# Editing a minibinder against a ferritin-like protein

The target is a ferritin-like protein from Bacteroidales.

Target sequence: MKNLEVIGLKKNKKVTDALHQLLADYHIYYANLRGYHWNIKGCGFFSMHAKFEELYDAASEEIDVIAERLLQLDEIPENKIDKLALQAKLTAKGQPEPSEEMIKDVMEDLKYIIAAVRHLVELTDEAGDTVTNDIMMGILPSLEKKVWMINAFRS

Starting minibinder: GKSLLELAKGAKTVEELFAIIFKYVGERQPEFKMETFMIALTIDEKDDEKFLEKFLKELDEYLKNNPNLSEEIKKLAEEVKEAVKDFIEKMNQ

In silico complex, binder last:
Amino acid sequence: MKNLEVIGLKKNKKVTDALHQLLADYHIYYANLRGYHWNIKGCGFFSMHAKFEELYDAASEEIDVIAERLLQLDEIPENKIDKLALQAKLTAKGQPEPSEEMIKDVMEDLKYIIAAVRHLVELTDEAGDTVTNDIMMGILPSLEKKVWMINAFRS
Amino acid sequence: GKSLLELAKGAKTVEELFAIIFKYVGERQPEFKMETFMIALTIDEKDDEKFLEKFLKELDEYLKNNPNLSEEIKKLAEEVKEAVKDFIEKMNQ
Repeated sequence: MKNLEVIGLKKNKKVTDALHQLLADYHIYYANLRGYHWNIKGCGFFSMHAKFEELYDAASEEIDVIAERLLQLDEIPENKIDKLALQAKLTAKGQPEPSEEMIKDVMEDLKYIIAAVRHLVELTDEAGDTVTNDIMMGILPSLEKKVWMINAFRS
Repeated sequence: GKSLLELAKGAKTVEELFAIIFKYVGERQPEFKMETFMIALTIDEKDDEKFLEKFLKELDEYLKNNPNLSEEIKKLAEEVKEAVKDFIEKMNQ
């Protein structure tokens, strides 16, 4: 018996397509943060090295949450890196400039991801997918707090 | 000029508090501004009081792990802690 039949939830292609898109984009976000972790230079850098690791570890946990929700919705989360990169709309970053450029790049990624998560909040509310809605609502505050902290830093 | 604590009195939100902190720190010790920011950026707490408490803990850890920091930076870190603690106290009134 399918998971959706047991939990009494109607299949919603808009929700699952958006989750697949978010999964792909989160993989690029994660990869960008790992690149910053490897390539951070300059003063204060041991601390920032560890802090970018904290950021990509958090992103990795969110990837797992998104993938497991897809499984619960009778979907198969994509794990082939070439397919994820092709699907994603976020840009994989190369070797960015000094740390300030890395923060600018993080803000750009956050802008896109927040919009995707907010879109999923709307889609899941319309679909009656309460658990996916709750998951997205749980992710959103952390992302938005990062944006206001970056704004406070740059002001 | 005014102390960080005096400037921070005007902050009504955590965002305003940290904008004041980053400006004050950046004018005095630009390298410490980035460190202070990265500490705050990585905290994953929705509740403002828990956020600020975690920031204090992480700042203490930073100081412990960097014993060769200048006395100017150490003094500035204590000013930051004082402003954050004062803000927490006001939240609970």

Every structure and binding outcome here is a model's prediction, and none was measured in an assay.

## The surface around target Met149

Step 1 made the edits Phe18→Met/Phe22→Leu/Glu35→Lys to the starting binder, which was predicted to bind far more weakly as a result. Phe22 had covered target Met149, Ala152 and Phe153, whereas leucine reached only Ala152. Met18 added target Trp148, but binder Val14 and Ala19 lost their contacts. Lys35 gave up the glutamate's touch on target Gly44 and hydrogen-bonded to the backbone of Ser47. Thinner hydrophobic cover is a plausible cause, and the starting design remained the parent.

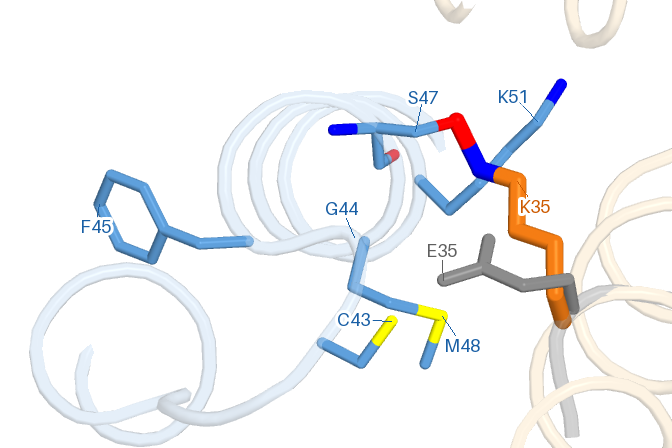
Glu35→Lys beside target Gly44, Ser47 and Met48, with the old side chain gray, the new one orange and target residues blue. The close-ups each come from a single predicted structure, whose polar contacts are dashed; the text counts only contacts that most of the models share.

With Phe18→Met/Phe37→Leu/Asp48→Pro in step 2, the modelled interface deteriorated. Met18 still met target Met149, and Leu37 kept the phenylalanine's partners, target Ile103, Met149, Ile150 and Phe153. Pro48 lost a faint contact with target Lys145. Such small shifts explain little, though the new side chains may fill the space less well, and proline can strain a helix.

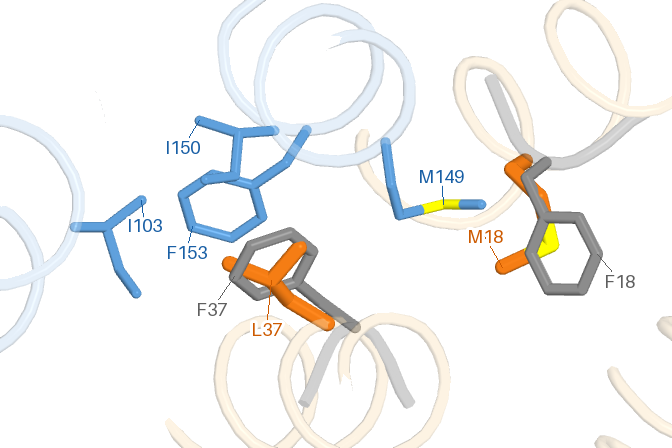
Phe37→Leu and Phe18→Met with target Ile103, Met149, Ile150 and Phe153.

Step 3, Ala19→Glu/Phe37→Tyr, gave a much poorer predicted binder, which the model could not place reliably. In the parent, Ala19 lay against target Ala152 and Phe37 sat among nonpolar side chains. Either a charge or a hydroxyl could be costly to bury there.

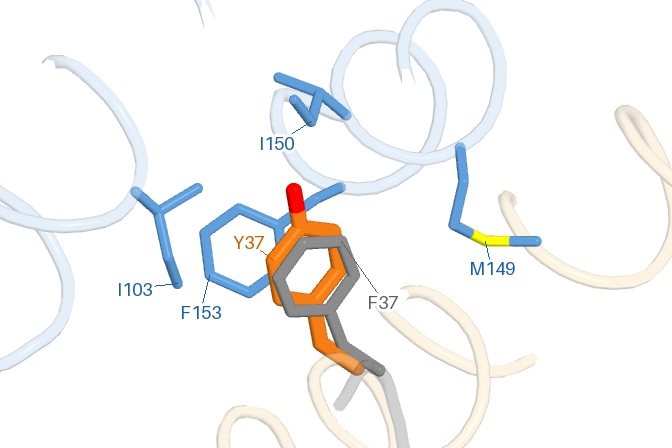
Phe37→Tyr among target Ile103, Met149, Ile150 and Phe153.

## Helix 3 along target Cys43 to Leu55

In step 4, Glu31→Asp/Met38→Gly was computed to be favorable. Both edits reduced direct contact: Asp31 only grazed target Cys43 and Gly44, and Gly38 skimmed Met48 and Lys51, where methionine had pressed against those two and Phe52. Elsewhere, binder Phe37 gained target Met48 and binder Glu15 gained a hydrogen bond to Asn151, while a few other contacts lapsed. Removing bulk may have let helix 3 settle differently, though neither edit was tested alone. This design became the parent.

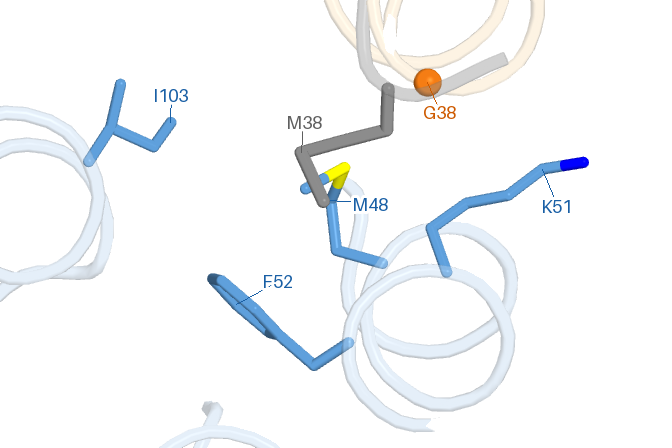
Met38→Gly facing target Met48, Lys51, Phe52 and Ile103.

Glu35→Asp/Thr42→Ala, in step 5, left the design far less likely to bind, by the model. Asp35 still touched target Ser47 but no longer hydrogen-bonded to it. Thr42 had hydrogen-bonded to target Lys51 and Glu54 while resting against Leu55. Alanine, lacking both the hydroxyl and the branch, lost those bonds and the Leu55 contact, which could account for much of the drop.

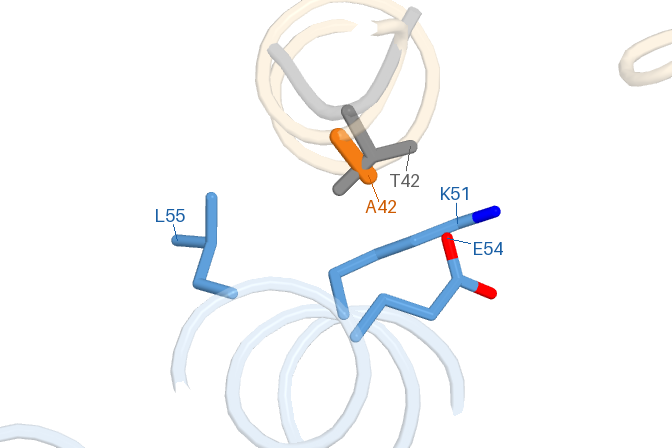
Thr42→Ala next to target Lys51, Glu54 and Leu55.

## The rim of the interface

Step 6 tried Glu15→Thr/Lys33→Phe, and predicted binding fell sharply, leaving no trustworthy docked arrangement. In the parent, Glu15 lay along target Trp148 and hydrogen-bonded to Asn151, while Lys33 bonded to the backbone of target Phe153. Threonine is probably too short for the first role, and a phenylalanine side chain cannot fill the second.

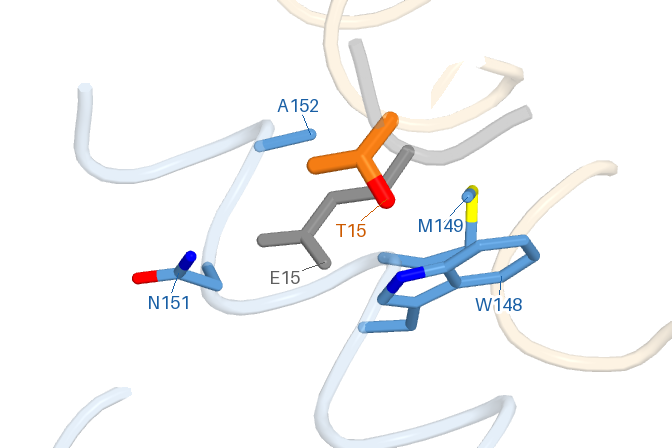
Glu15→Thr near target Trp148, Met149, Asn151 and Ala152.

The edits of step 7, Thr36→Leu/Thr42→Ala/Lys46→Val, were computed to be strongly unfavorable. Position 36 made no lasting target contact either way. Val46 stayed against target Pro141 and added a backbone hydrogen bond to Lys145, and binder Asp44 formed a salt bridge with target Lys146. However, Ala42 again lost the threonine's hydrogen bonds and Leu55 contact, making it the common suspect in steps 5 and 7.

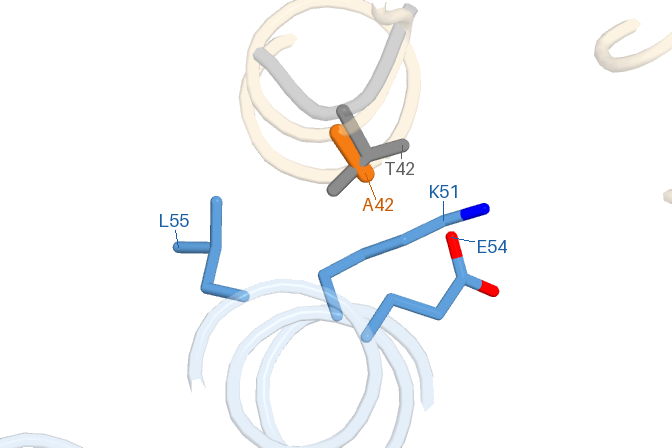
Thr42→Ala with target Lys51, Glu54 and Leu55.

Step 8 introduced Asp31→Arg/Ile39→Phe/Asp44→Ile and produced a far poorer predicted binder. Arg31 made firmer contact with target Cys43, and Phe39 stayed peripheral, brushing Ser47 and Lys51. Ile44 lost the aspartate's hydrogen bond to target Ser142. Removing acidic groups and adding exposed hydrophobic ones may suit this lysine-bearing surface badly.

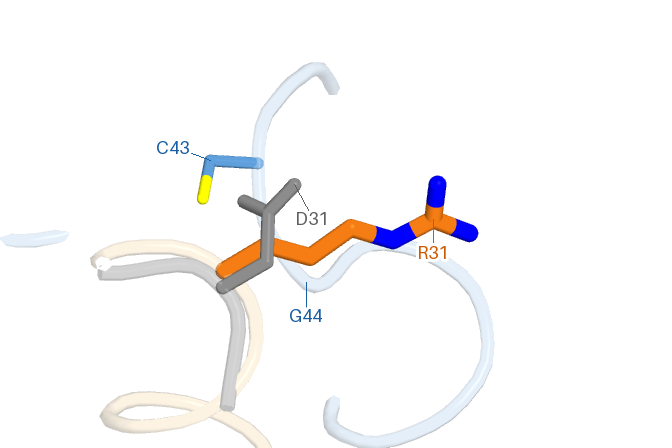
Asp31→Arg beside target Cys43 and Gly44.

After Glu15→Asp/Asp31→Glu/Phe51→His in step 9, predicted binding was essentially unchanged. Asp15 kept target Trp148 but lost the bond to Asn151, so that bond appears dispensable. Glu31 touched the target as lightly as aspartate had, and His51 held target Lys145 and Met149 more loosely than phenylalanine. New contacts from binder Phe22 and Met34 may have compensated. The parent was retained.

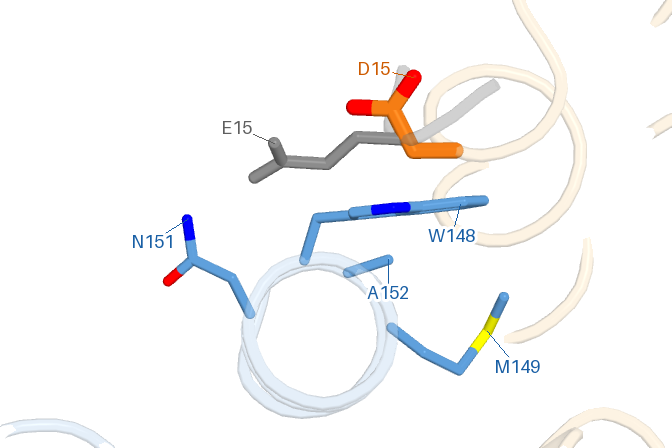
Glu15→Asp near target Trp148, Met149, Asn151 and Ala152.

Step 10 combined Gly38→Phe/Ile43→Leu/Lys46→His, and the model judged binding much less likely, finding no convincing placement. In the parent, Ile43 stayed clear of the target, Lys46 touched target Pro141, and Gly38 lay close to target Met48 and Lys51. A rigid ring at position 38 might crowd a space that had accepted flexible methionine.

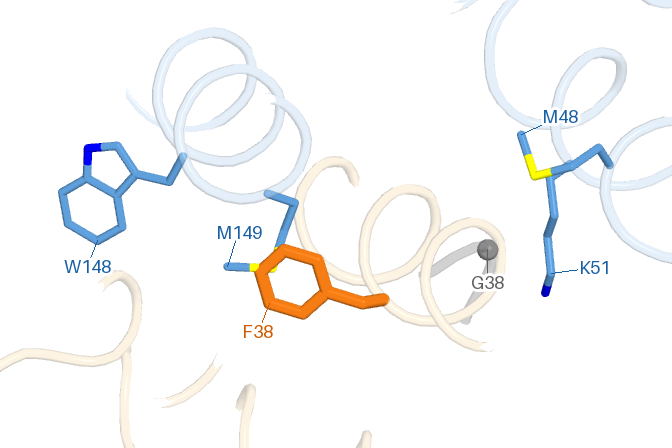
Gly38→Phe with target Met48, Lys51, Trp148 and Met149, the variant laid onto the parent's pose.

## Around the target's C-terminus

With step 11, Ala19→Val/Glu35→Asp/Lys46→Val, the modelled interface improved. Val19 kept target Ala152 and extended to Ser155, and binder Phe22 regained target Met149, which it had lost in step 4. Asp35 gave up the hydrogen bond to target Ser47, while Val46 preserved the Pro141 contact. Fuller packing along helix 2 may explain the gain. Asp35 and Val46 had each accompanied Thr42→Ala earlier, so their tolerance here pointed further at Ala42. All three edits passed into the new parent.

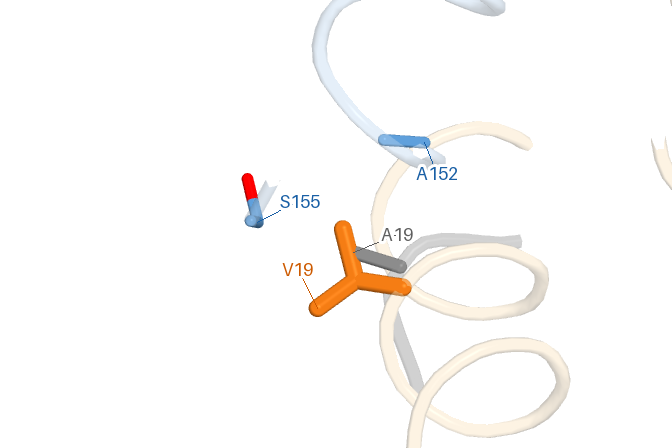
Ala19→Val against target Ala152 and Ser155.

Step 12, Val19→Thr/Lys23→Tyr/Asp31→Ile, was predicted to weaken binding greatly. Thr19, similar to valine in shape but polar, kept target Ala152 and lost Ser155. Tyr23 dropped the lysine's slight touch on Ser155, and Ile31 shifted from target Cys43 to Gly44. Looser cover of the target's tail and the loss of a negative charge may both have mattered.

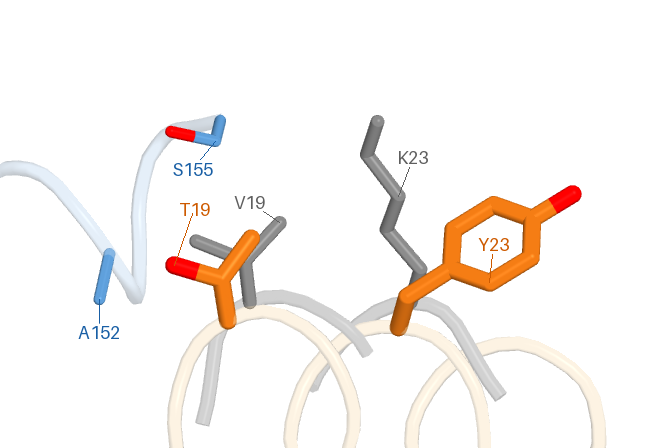
Val19→Thr and Lys23→Tyr near target Ala152 and Ser155.

The model found Phe22→Ile/Lys33→Leu, in step 13, highly unfavorable. Ile22 could not reach target Met149, and Leu33 touched target Phe153 without bonding to its backbone. Binder Val19, Met34 and Phe37 each lost a contact too, suggesting a wider loosening that a new salt bridge from binder Asp44 to target Lys146 did not offset.

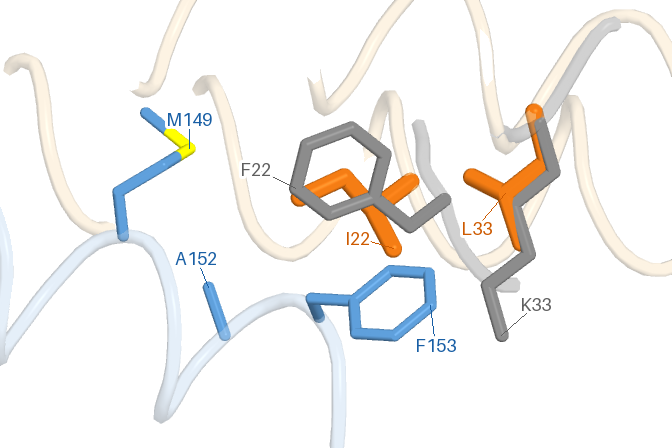
Phe22→Ile and Lys33→Leu with target Met149, Ala152 and Phe153.

For step 14, Lys33→Val/Glu45→Ser, predicted binding was much weaker. Ser45 skimmed target Lys145 as glutamate had, though without its charge. Val33 touched target Phe153 but lacked the backbone hydrogen bond, and binder Met34 again lost target Ile103. The lysine's amine probably helps pin this edge, since carbonyls at the end of a helix are natural partners for it.

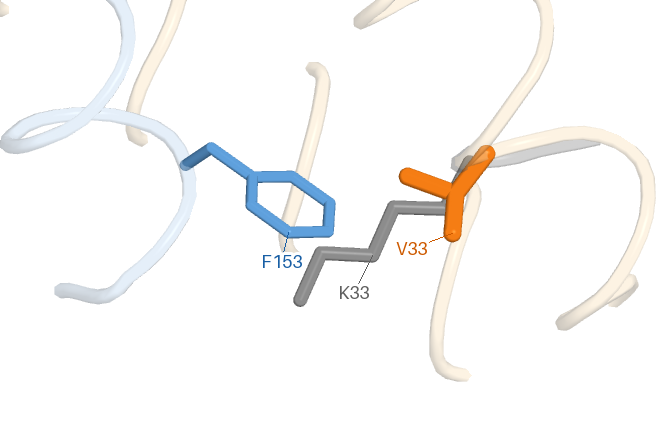
Lys33→Val beside target Phe153.

Step 15 made Phe18→Tyr/Phe22→Tyr/Met34→Phe, and the result was a far poorer predicted binder with no dependable pose. The parent's two rings covered target Met149, while Met34 fitted among target Met48, Ile103 and Phe153. Added hydroxyls and a stiffer, bulkier side chain may not fit that close nonpolar packing.

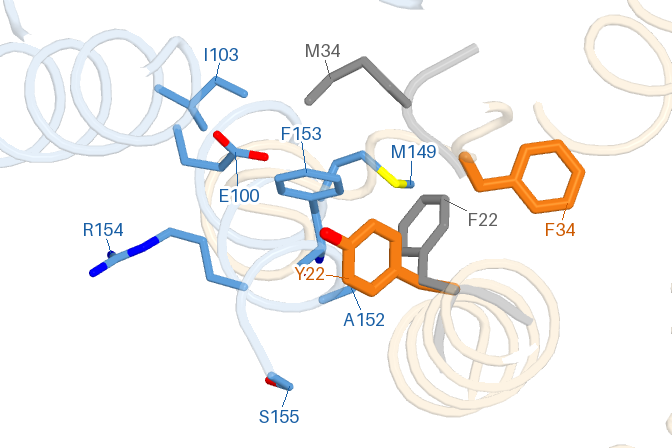
Met34→Phe and Phe22→Tyr near target Ile103, Met149, Ala152 and Phe153, the variant laid onto the parent's pose.

## What this target wants

The best design came from step 11 and carried Ala19→Val/Glu31→Asp/Glu35→Asp/Met38→Gly/Lys46→Val. It was a far better predicted binder than the start, with a confidently modelled interface.

Final sequence: GKSLLELAKGAKTVEELFVIIFKYVGERQPDFKMDTFGIALTIDEVDDEKFLEKFLKELDEYLKNNPNLSEEIKKLAEEVKEAVKDFIEKMNQ

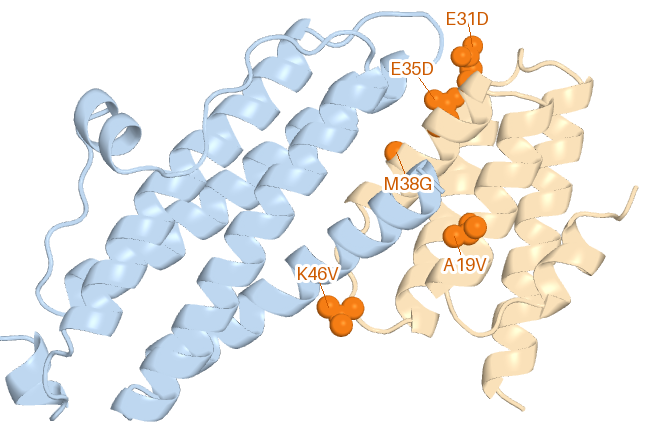
The final complex, with the target pale blue, the binder pale orange and side chains that differ from the start as orange spheres.

The predictions favor a nonpolar center, with binder Phe18, Phe22 and Phe37 around target Met149, and Met34 and Phe37 against target Met48, Ile103 and Phe153. Binder Leu41 extends it toward target Leu55 and Ile150. They also favor a small hydrophobic residue at binder position 19 and minimal bulk at 38.

At the edges, the model prefers binder Lys33 bonded to the backbone of target Phe153, and binder Thr42 bonded to target Glu54. Binder positions 15, 31 and 35 accepted either acidic residue, and 46 accepted lysine or valine.

Designs fared worse in the predictions when they shrank or hydroxylated the phenylalanines at 18, 22 or 37, put a ring at 34 or 38, made 19 polar, or removed the hydrogen-bonding groups at 33 or 42. Every step combined edits, so these preferences remain inferences, best supported where the same pattern recurred.